Side-chain replacements in a nanobody against a putative limonene-1,2-epoxide hydrolase

How does a binder grip a surface that is greasy in one place, nearly bare of side chains in another and charged at its edge? This largely helical site on a putative limonene-1,2-epoxide hydrolase from Ilumatobacteraceae poses that problem, with a methionine-rich patch, a run of glycines and a few acidic and basic residues.

Target sequence: MTPLETVNDFMKRFCSGDLDHACELVTDDVEYDNVPMGKNFGPEGIKAFAGGMTGGFDSVEFIVEREAATGNIVMNERIDRFVRGEQVFDLAVVGVFEVTDDGKISLWRDYFDMGPVNEMMAALAG

Starting nanobody (VHH): EVQLVESGGGLVQPGGSLRLSCAASGFILIYGQMSWVRQAPGKGLEWIGRILFFAIPDYNPSLKSLVTISRDNSKNTLYLQMNSLRAEDTATYYCARGYGGFRFDIGRLDIWGQGTTVTVSS

In silico complex, binder last:
């Protein structure tokens, strides 16, 4: 699989809710970097943090608007859509990924604005 | 080393209230998926609820009116407030960290505290 195909497969598995299956595509020491919040490492870091971010929603969809790859580096521009009942929240995200020569993600770095995240948190706390 | 330590259990009269605490160390609690689970004497595990990054509580529907889960991020501490306690609420109460996805899955609680015992008795 190409690095781009690997990243897209990872994102598909992640949105299915089967985080164990998604983490088959990452290295044991993967860096999961949510730039405004901080870094987590390894499959356990992804499952704990990303699961905590998505838990309580009925679904999360990664809507890729643009993507590009050069060598082992993959980038995508996407909308992360969180759905809970009738509520829909969209978060604009740019992701940067590195894929190893043996087809595993070693870096997942997401850039996004904390303003919309804080608004989501406030709306859901009510 | 990741650890969870429950406290605040004890003897309480029927109709009373009690707040349990769960102190987390070795990880930042807000980034975890934190649950409360209880086990009454001679019974299986009963999930009470969880709290997630967005502070969204997710409760067992049968207990929803009786409990409130909250956290204090500055103290890295999870709380369980219980009101109108009854004899059937007598149990050992555990906090646990999960790694599940959209819906709760008790099989995905990987770090557990030792528990704190609550006895509801006249």

Residues are numbered sequentially along each chain, not by an antibody scheme. Every structure and every effect on binding described here is computed, not measured.

At the start, the binder's CDR2 residues Phe53, Phe54 and Ile56 cover the greasy patch, which includes target Met53, Phe57, Val117, Met121 and Leu124. In CDR1, binder Tyr31 meets target Met37 and Phe49, while in CDR3, binder Arg108 pairs with target Asp20. Each variant is made from the parent sequence, meaning the best design up to that point, and only an improvement is carried forward.

1. Relative to the starting sequence, is the Y99I variant predicted to be a tighter or a looser binder? Tighter. In CDR3, binder Tyr99 rests against target Lys47, whereas isoleucine reaches both Lys47 and Ala48. The neighbouring binder Gly100 also gains a backbone hydrogen bond with target Lys47, so the smaller side chain may let the loop settle against the helix. Y99I enters the parent sequence.

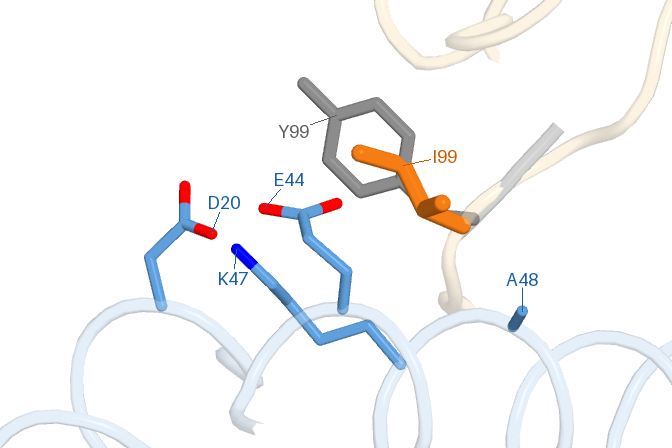
Y99I is shown with the old side chain in gray, the new one in orange, and target Asp20, Glu44, Lys47 and Ala48 in blue. Throughout, dashed lines are the polar contacts of just the one model drawn; the text counts only contacts that most of the models share.

2. Should A55G be considered a gain-of-binding variant? No, its predicted effect is neutral. Binder Ala55 in CDR2 only grazes target Leu124, and glycine similarly brushes target Ala125 and Gly126. Binder Phe54 loses its contact with target Val117, and binder Gly100 and Phe102 lose their backbone hydrogen bonds to the target, apparently at little cost. The parent sequence keeps alanine.

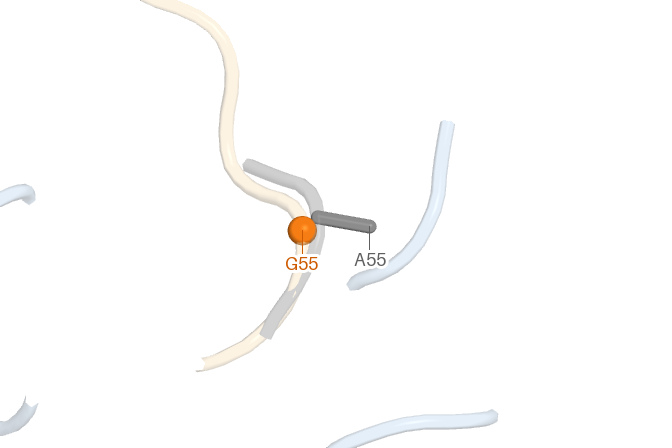
A55G is shown with no target residue near enough to draw.

3. Would L52N disrupt binding to the target? Yes, binding is predicted to weaken. Binder Leu52 in CDR2 lies against target Gly55. Asparagine keeps that contact and hydrogen-bonds to its backbone, while binder Gln33 gains a bond to target Gly51. The backbone bonds from binder Gly100 and Phe102 disappear, though A55G loses these harmlessly. Perhaps the new bonds do not repay the cost of stripping water from an amide.

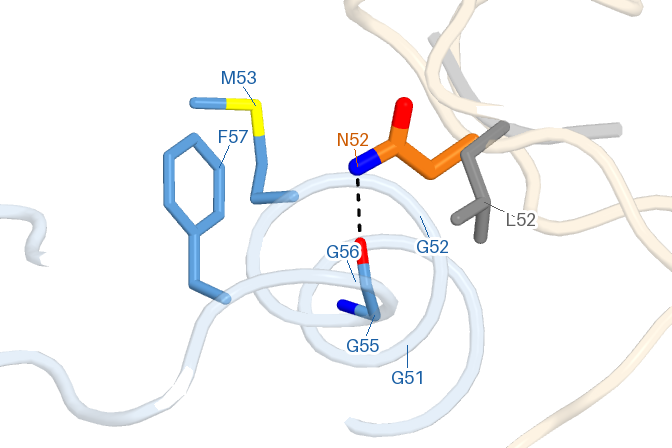
L52N is shown beside target Gly51, Gly52, Gly55 and Gly56.

4. Compared with the parent sequence, is R108N expected to bind more tightly or more loosely? More loosely. Binder Arg108 forms a salt bridge with target Asp20, despite lying near the like charge of target Lys47. The short, neutral asparagine finds no lasting partner. Binder Ile99 also slips off target Lys47, and the same backbone bonds vanish, suggesting that the salt bridge helps hold CDR3 in place.

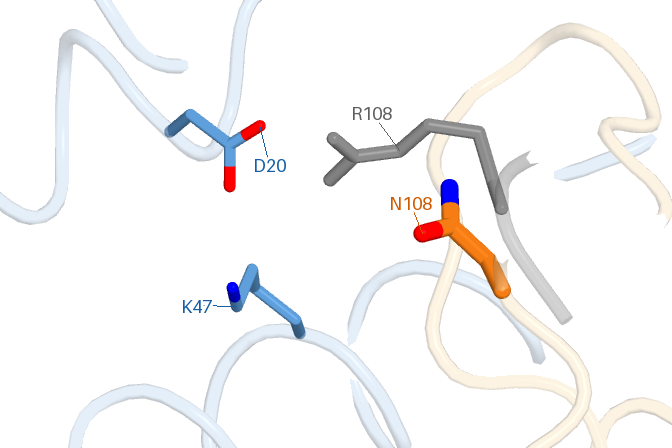
R108N is shown with target Asp20 and Lys47.

5. Does R108G count as a gain-of-binding variant? No, it is predicted to lose binding heavily. Glycine cannot pair with target Asp20, and the nanobody no longer has a reliable modelled position on the target. Added flexibility in CDR3 may be why glycine fares worse than asparagine.

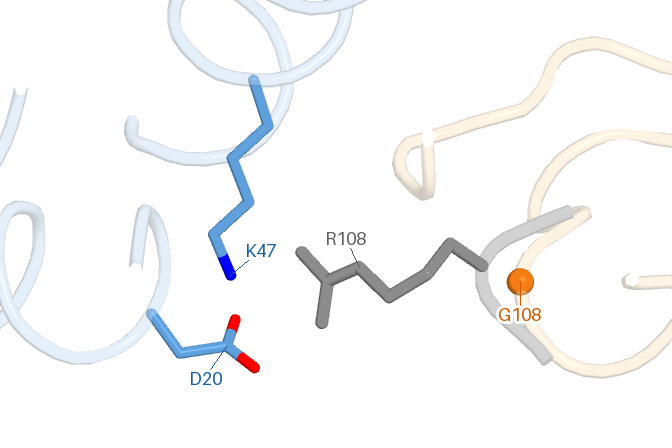
R108G is shown with target Asp20 and Lys47.

6. Would G98V disrupt binding? Yes, severely, according to the prediction. Binder Gly98, near the start of CDR3, makes only glancing contact with target Ala48. The valine variant yields no trustworthy complex to inspect, but a branched side chain might crowd the loop or disfavor a backbone shape that glycine allows.

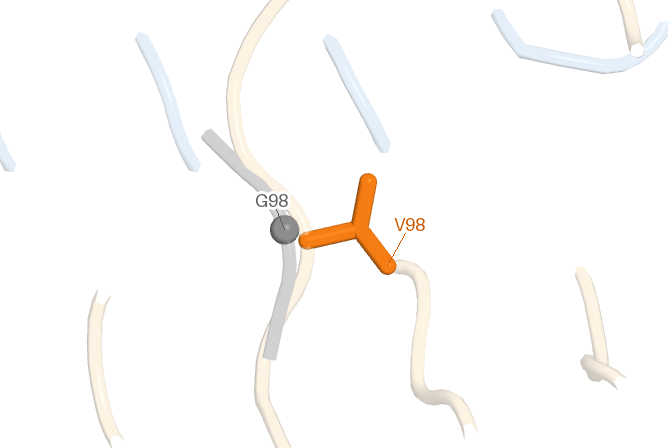
G98V is shown with no target residue within drawing range.

7. Relative to the parent sequence, is R50M+L52H+F53N a tighter or a looser binder? Far looser, as modelled. In the parent's CDR2, Arg50 skims target Gly55 and Gly56, Leu52 covers target Gly55, and Phe53 nestles among target Met37, Met53, Val117 and Met121. The variant cannot be placed with confidence. Trading a ring in that greasy patch for a small amide is a plausible cause, but the replacements are not tested separately.

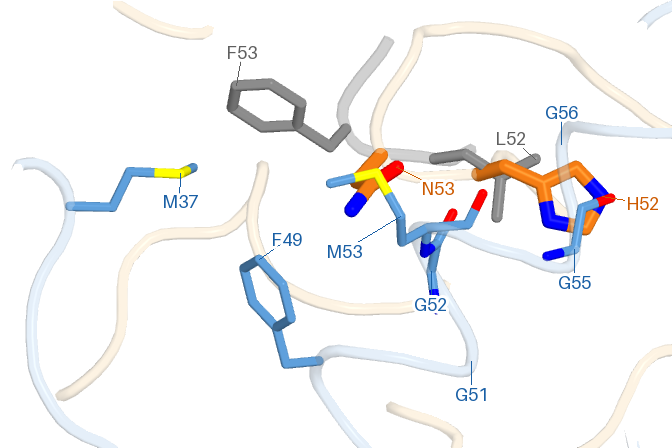
F53N and L52H are shown with target Met37, Phe49, Gly52, Met53 and Gly55.

8. Should A55G+F102S+R108G be considered a gain-of-binding variant? No, computed binding falls sharply. The replacements remove the CDR3 ring that lies against target Gly17, Thr54, Ser59 and Val60, along with the salt bridge to target Asp20, and no dependable arrangement emerges. Alone, R108G is already very damaging and A55G is neutral, so the result says little about F102S.

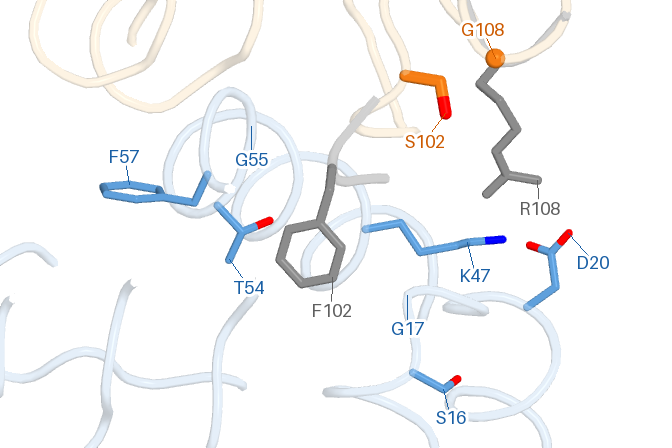
F102S and R108G are laid onto the parent's pose, near target Ser16, Gly17, Asp20, Lys47 and Thr54.

9. Would G98R interfere with binding? Yes, a large loss is predicted. Arginine puts a long, charged side chain where binder Gly98 just brushes target Ala48, and the resulting complex is too uncertain to interpret. Since valine also fares badly, limited room or backbone geometry seems a likelier cause than charge.

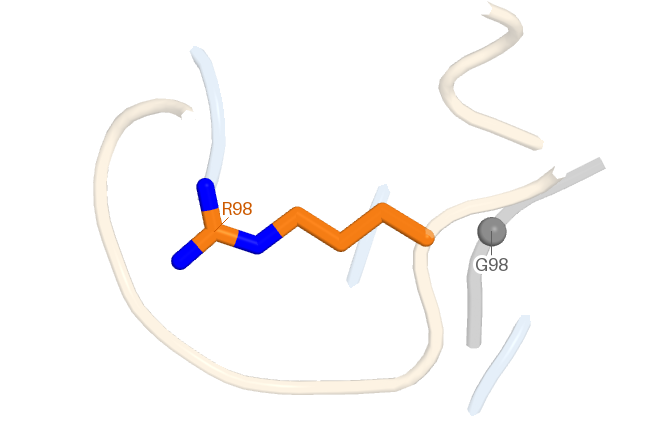
G98R is shown without target residues, as none lies close enough.

10. Is L52Y+I99L+D110H predicted to bind more tightly or more loosely than the parent sequence? More tightly. Binder Tyr52 spreads across target Gly55 and Gly56, whose exposed backbone should suit a flat ring. Binder Leu99 keeps the contacts with target Lys47 and Ala48. In CDR3, binder His110 touches and hydrogen-bonds to target Glu44, where aspartate sets like charges close together. Binder Phe102 gives up its contact with target Thr54 and its backbone bond to target Gly56. This variant alone cannot apportion the credit, and all three replacements are carried forward.

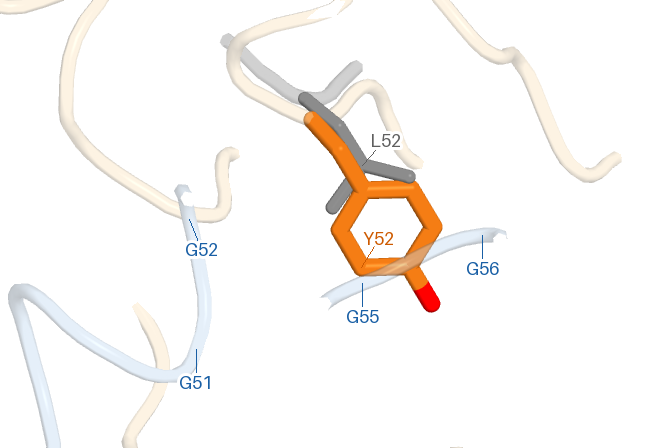
L52Y is shown against target Gly51, Gly52, Gly55 and Gly56.

11. Should the reversal Y52L be considered a gain-of-binding variant? No, it loses much of its predicted binding. Without the ring over target Gly55 and Gly56, the nanobody has no convincing placement. This isolates binder Tyr52 as important in the present parent sequence. Leucine is workable in earlier parents, so its effect seems to depend on what occupies binder positions 99 and 110.

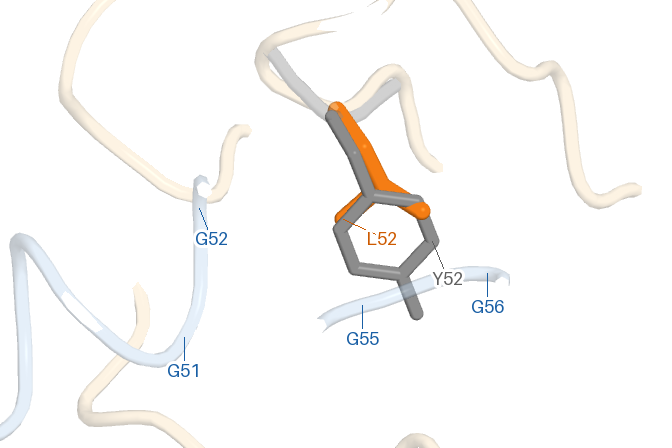
Y52L is shown against target Gly51, Gly52, Gly55 and Gly56.

12. Would P57T disrupt binding to the target? No, it is predicted to enhance binding. Neither proline nor threonine at this CDR2 position touches the target consistently, so contacts do not explain the gain. Releasing proline's backbone constraint may help the loop sit better. P57T joins the parent sequence.

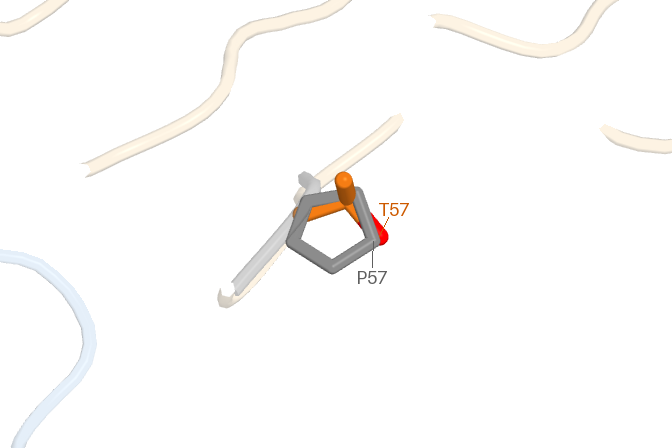
P57T is shown with no target residue near enough to draw.

13. Relative to the parent sequence, is G98I a tighter or a looser binder? Much looser, by prediction. Isoleucine loses glycine's faint touch on target Ala48 and makes no stable contact in return. Together with valine and arginine, it suggests that the shape of CDR3 leaves little tolerance for bulk here.

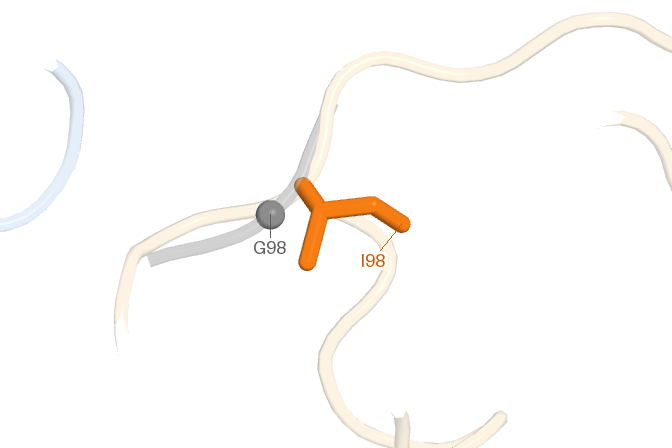
G98I is shown with no target residue within drawing range.

14. Does Y31A qualify as a gain-of-binding variant? No, modelled binding drops steeply. Binder Tyr31 in CDR1 lies against target Met37 and Phe49, and alanine retains only the Phe49 contact. Binder Ile30 picks up a contact with target Met121, but this apparently cannot make up for the missing tyrosine side chain.

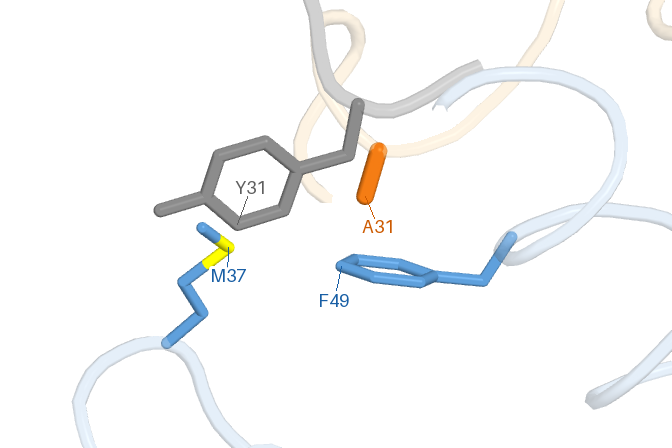
Y31A is shown with target Met37 and Phe49.

15. Would F53N+F54L+L99D disrupt binding? Yes, the predicted disruption is severe. Binder Phe53 and Phe54 fill the greasy patch, with Phe54 touching target Met53, Phe57, Val117, Met120, Met121 and Leu124, while binder Leu99 leans on target Lys47 and Ala48. The variant gives no reliable complex. Losing both rings and putting a charge at a packing position could each contribute, and none can be singled out.

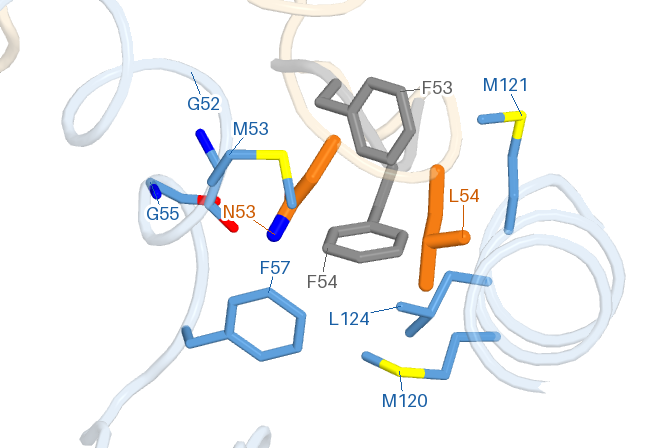
F54L and F53N are laid onto the parent's pose, near target Met53, Phe57, Met120, Met121 and Leu124.

16. Is H110D a tighter or a looser binder than the parent sequence? Neither, as its predicted affinity is about the same. Aspartate gives up the hydrogen bond and packing with target Glu44 and restores the like-charge pairing, while binder Phe53 gains a contact with target Gly52. The histidine's attractive-looking contact therefore seems to add little, perhaps because water screens the charges here. His110 stays in the parent sequence.

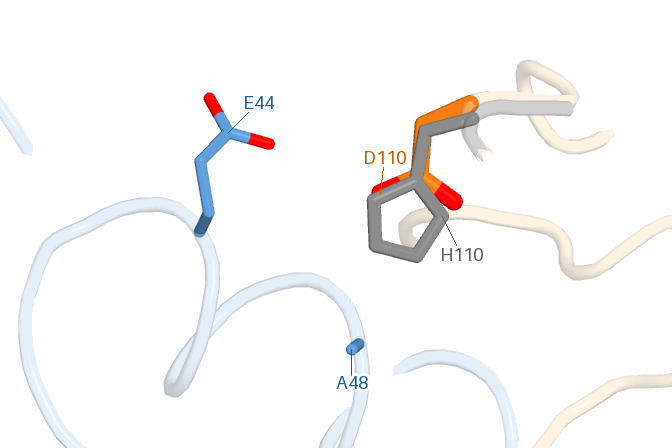
H110D is shown with target Glu44 and Ala48.

17. Should Y31L be considered a gain-of-binding variant? No, a large loss of binding is expected. Leucine touches target Met37 and Phe49 just as tyrosine does, so the contact partners do not explain the difference. Since alanine also fares poorly, the position may need tyrosine's flat ring, reach or hydroxyl beyond simple hydrophobicity.

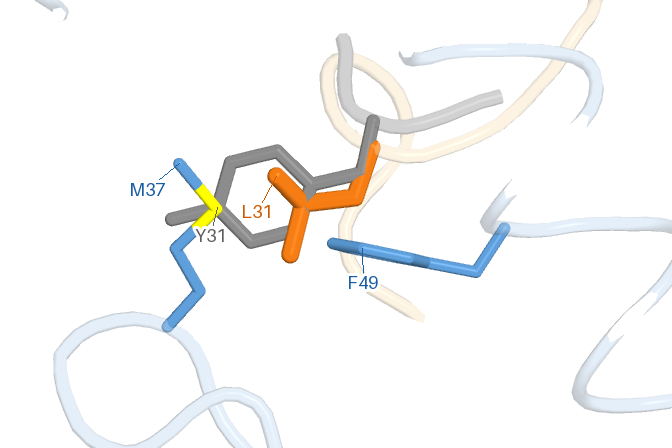
Y31L is shown with target Met37 and Phe49.

18. Would I56L+G101T+F102E disrupt binding to the target? Yes, predicted binding is badly disrupted. In the parent, CDR2 Ile56 fits against target Gly56, Phe57, Arg84 and Leu124. In CDR3, Gly101 lightly touches target Gly17 and Leu19, and binder Phe102 rests on target Ser16 and Gly17. The variant has no credible bound arrangement. Altered branching, added bulk in the loop and a charge in place of a ring are all possible causes.

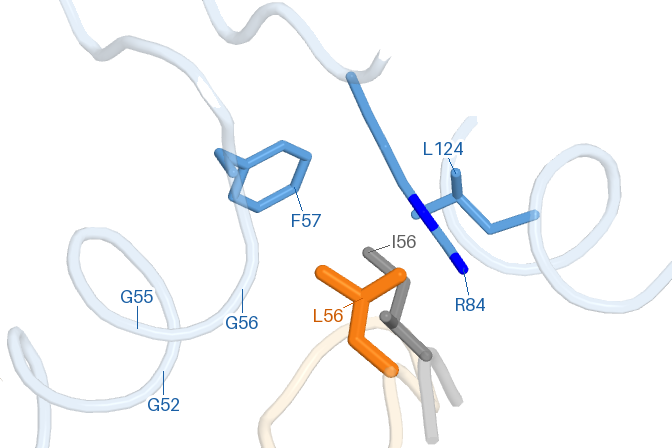
I56L is shown with target Gly56, Phe57, Arg84 and Leu124.

The best design overall is variant 12, which carries L52Y+P57T+Y99L+D110H relative to the start. It is predicted to bind far better than the starting nanobody, with moderate confidence in the modelled interface.

Its sequence: EVQLVESGGGLVQPGGSLRLSCAASGFILIYGQMSWVRQAPGKGLEWIGRIYFFAITDYNPSLKSLVTISRDNSKNTLYLQMNSLRAEDTATYYCARGLGGFRFDIGRLHIWGQGTTVTVSS

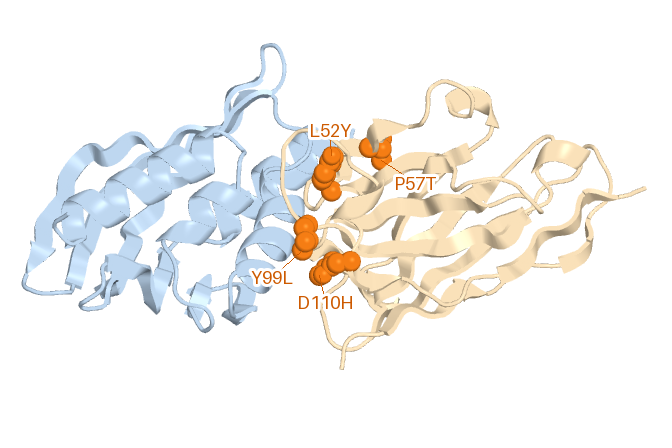
The whole final complex is shown with the target in pale blue, the binder in pale orange and the side chains that differ from the start as orange spheres.

For this target, the predictions favor aromatic side chains supported by a salt bridge. Single replacements give the clearest evidence for binder Tyr31 against target Met37 and Phe49, binder Tyr52 over target Gly55 and Gly56, and binder Arg108 opposite target Asp20. Binder Phe53, Phe54 and Ile56 supply hydrophobic bulk to the greasy patch, and binder Phe102 covers target Ser16 and Gly17, although these are only ever replaced in combination. Elsewhere in the binder, the predictions favor an aliphatic residue at 99, glycine at 98 and threonine over proline at 57, while position 55 accepts alanine or glycine and position 110 accepts histidine or aspartate. They argue against adding bulk at 98, removing the arginine at 108, exchanging either interface tyrosine for a smaller aliphatic residue, and putting small polar or acidic side chains at the nonpolar packing positions.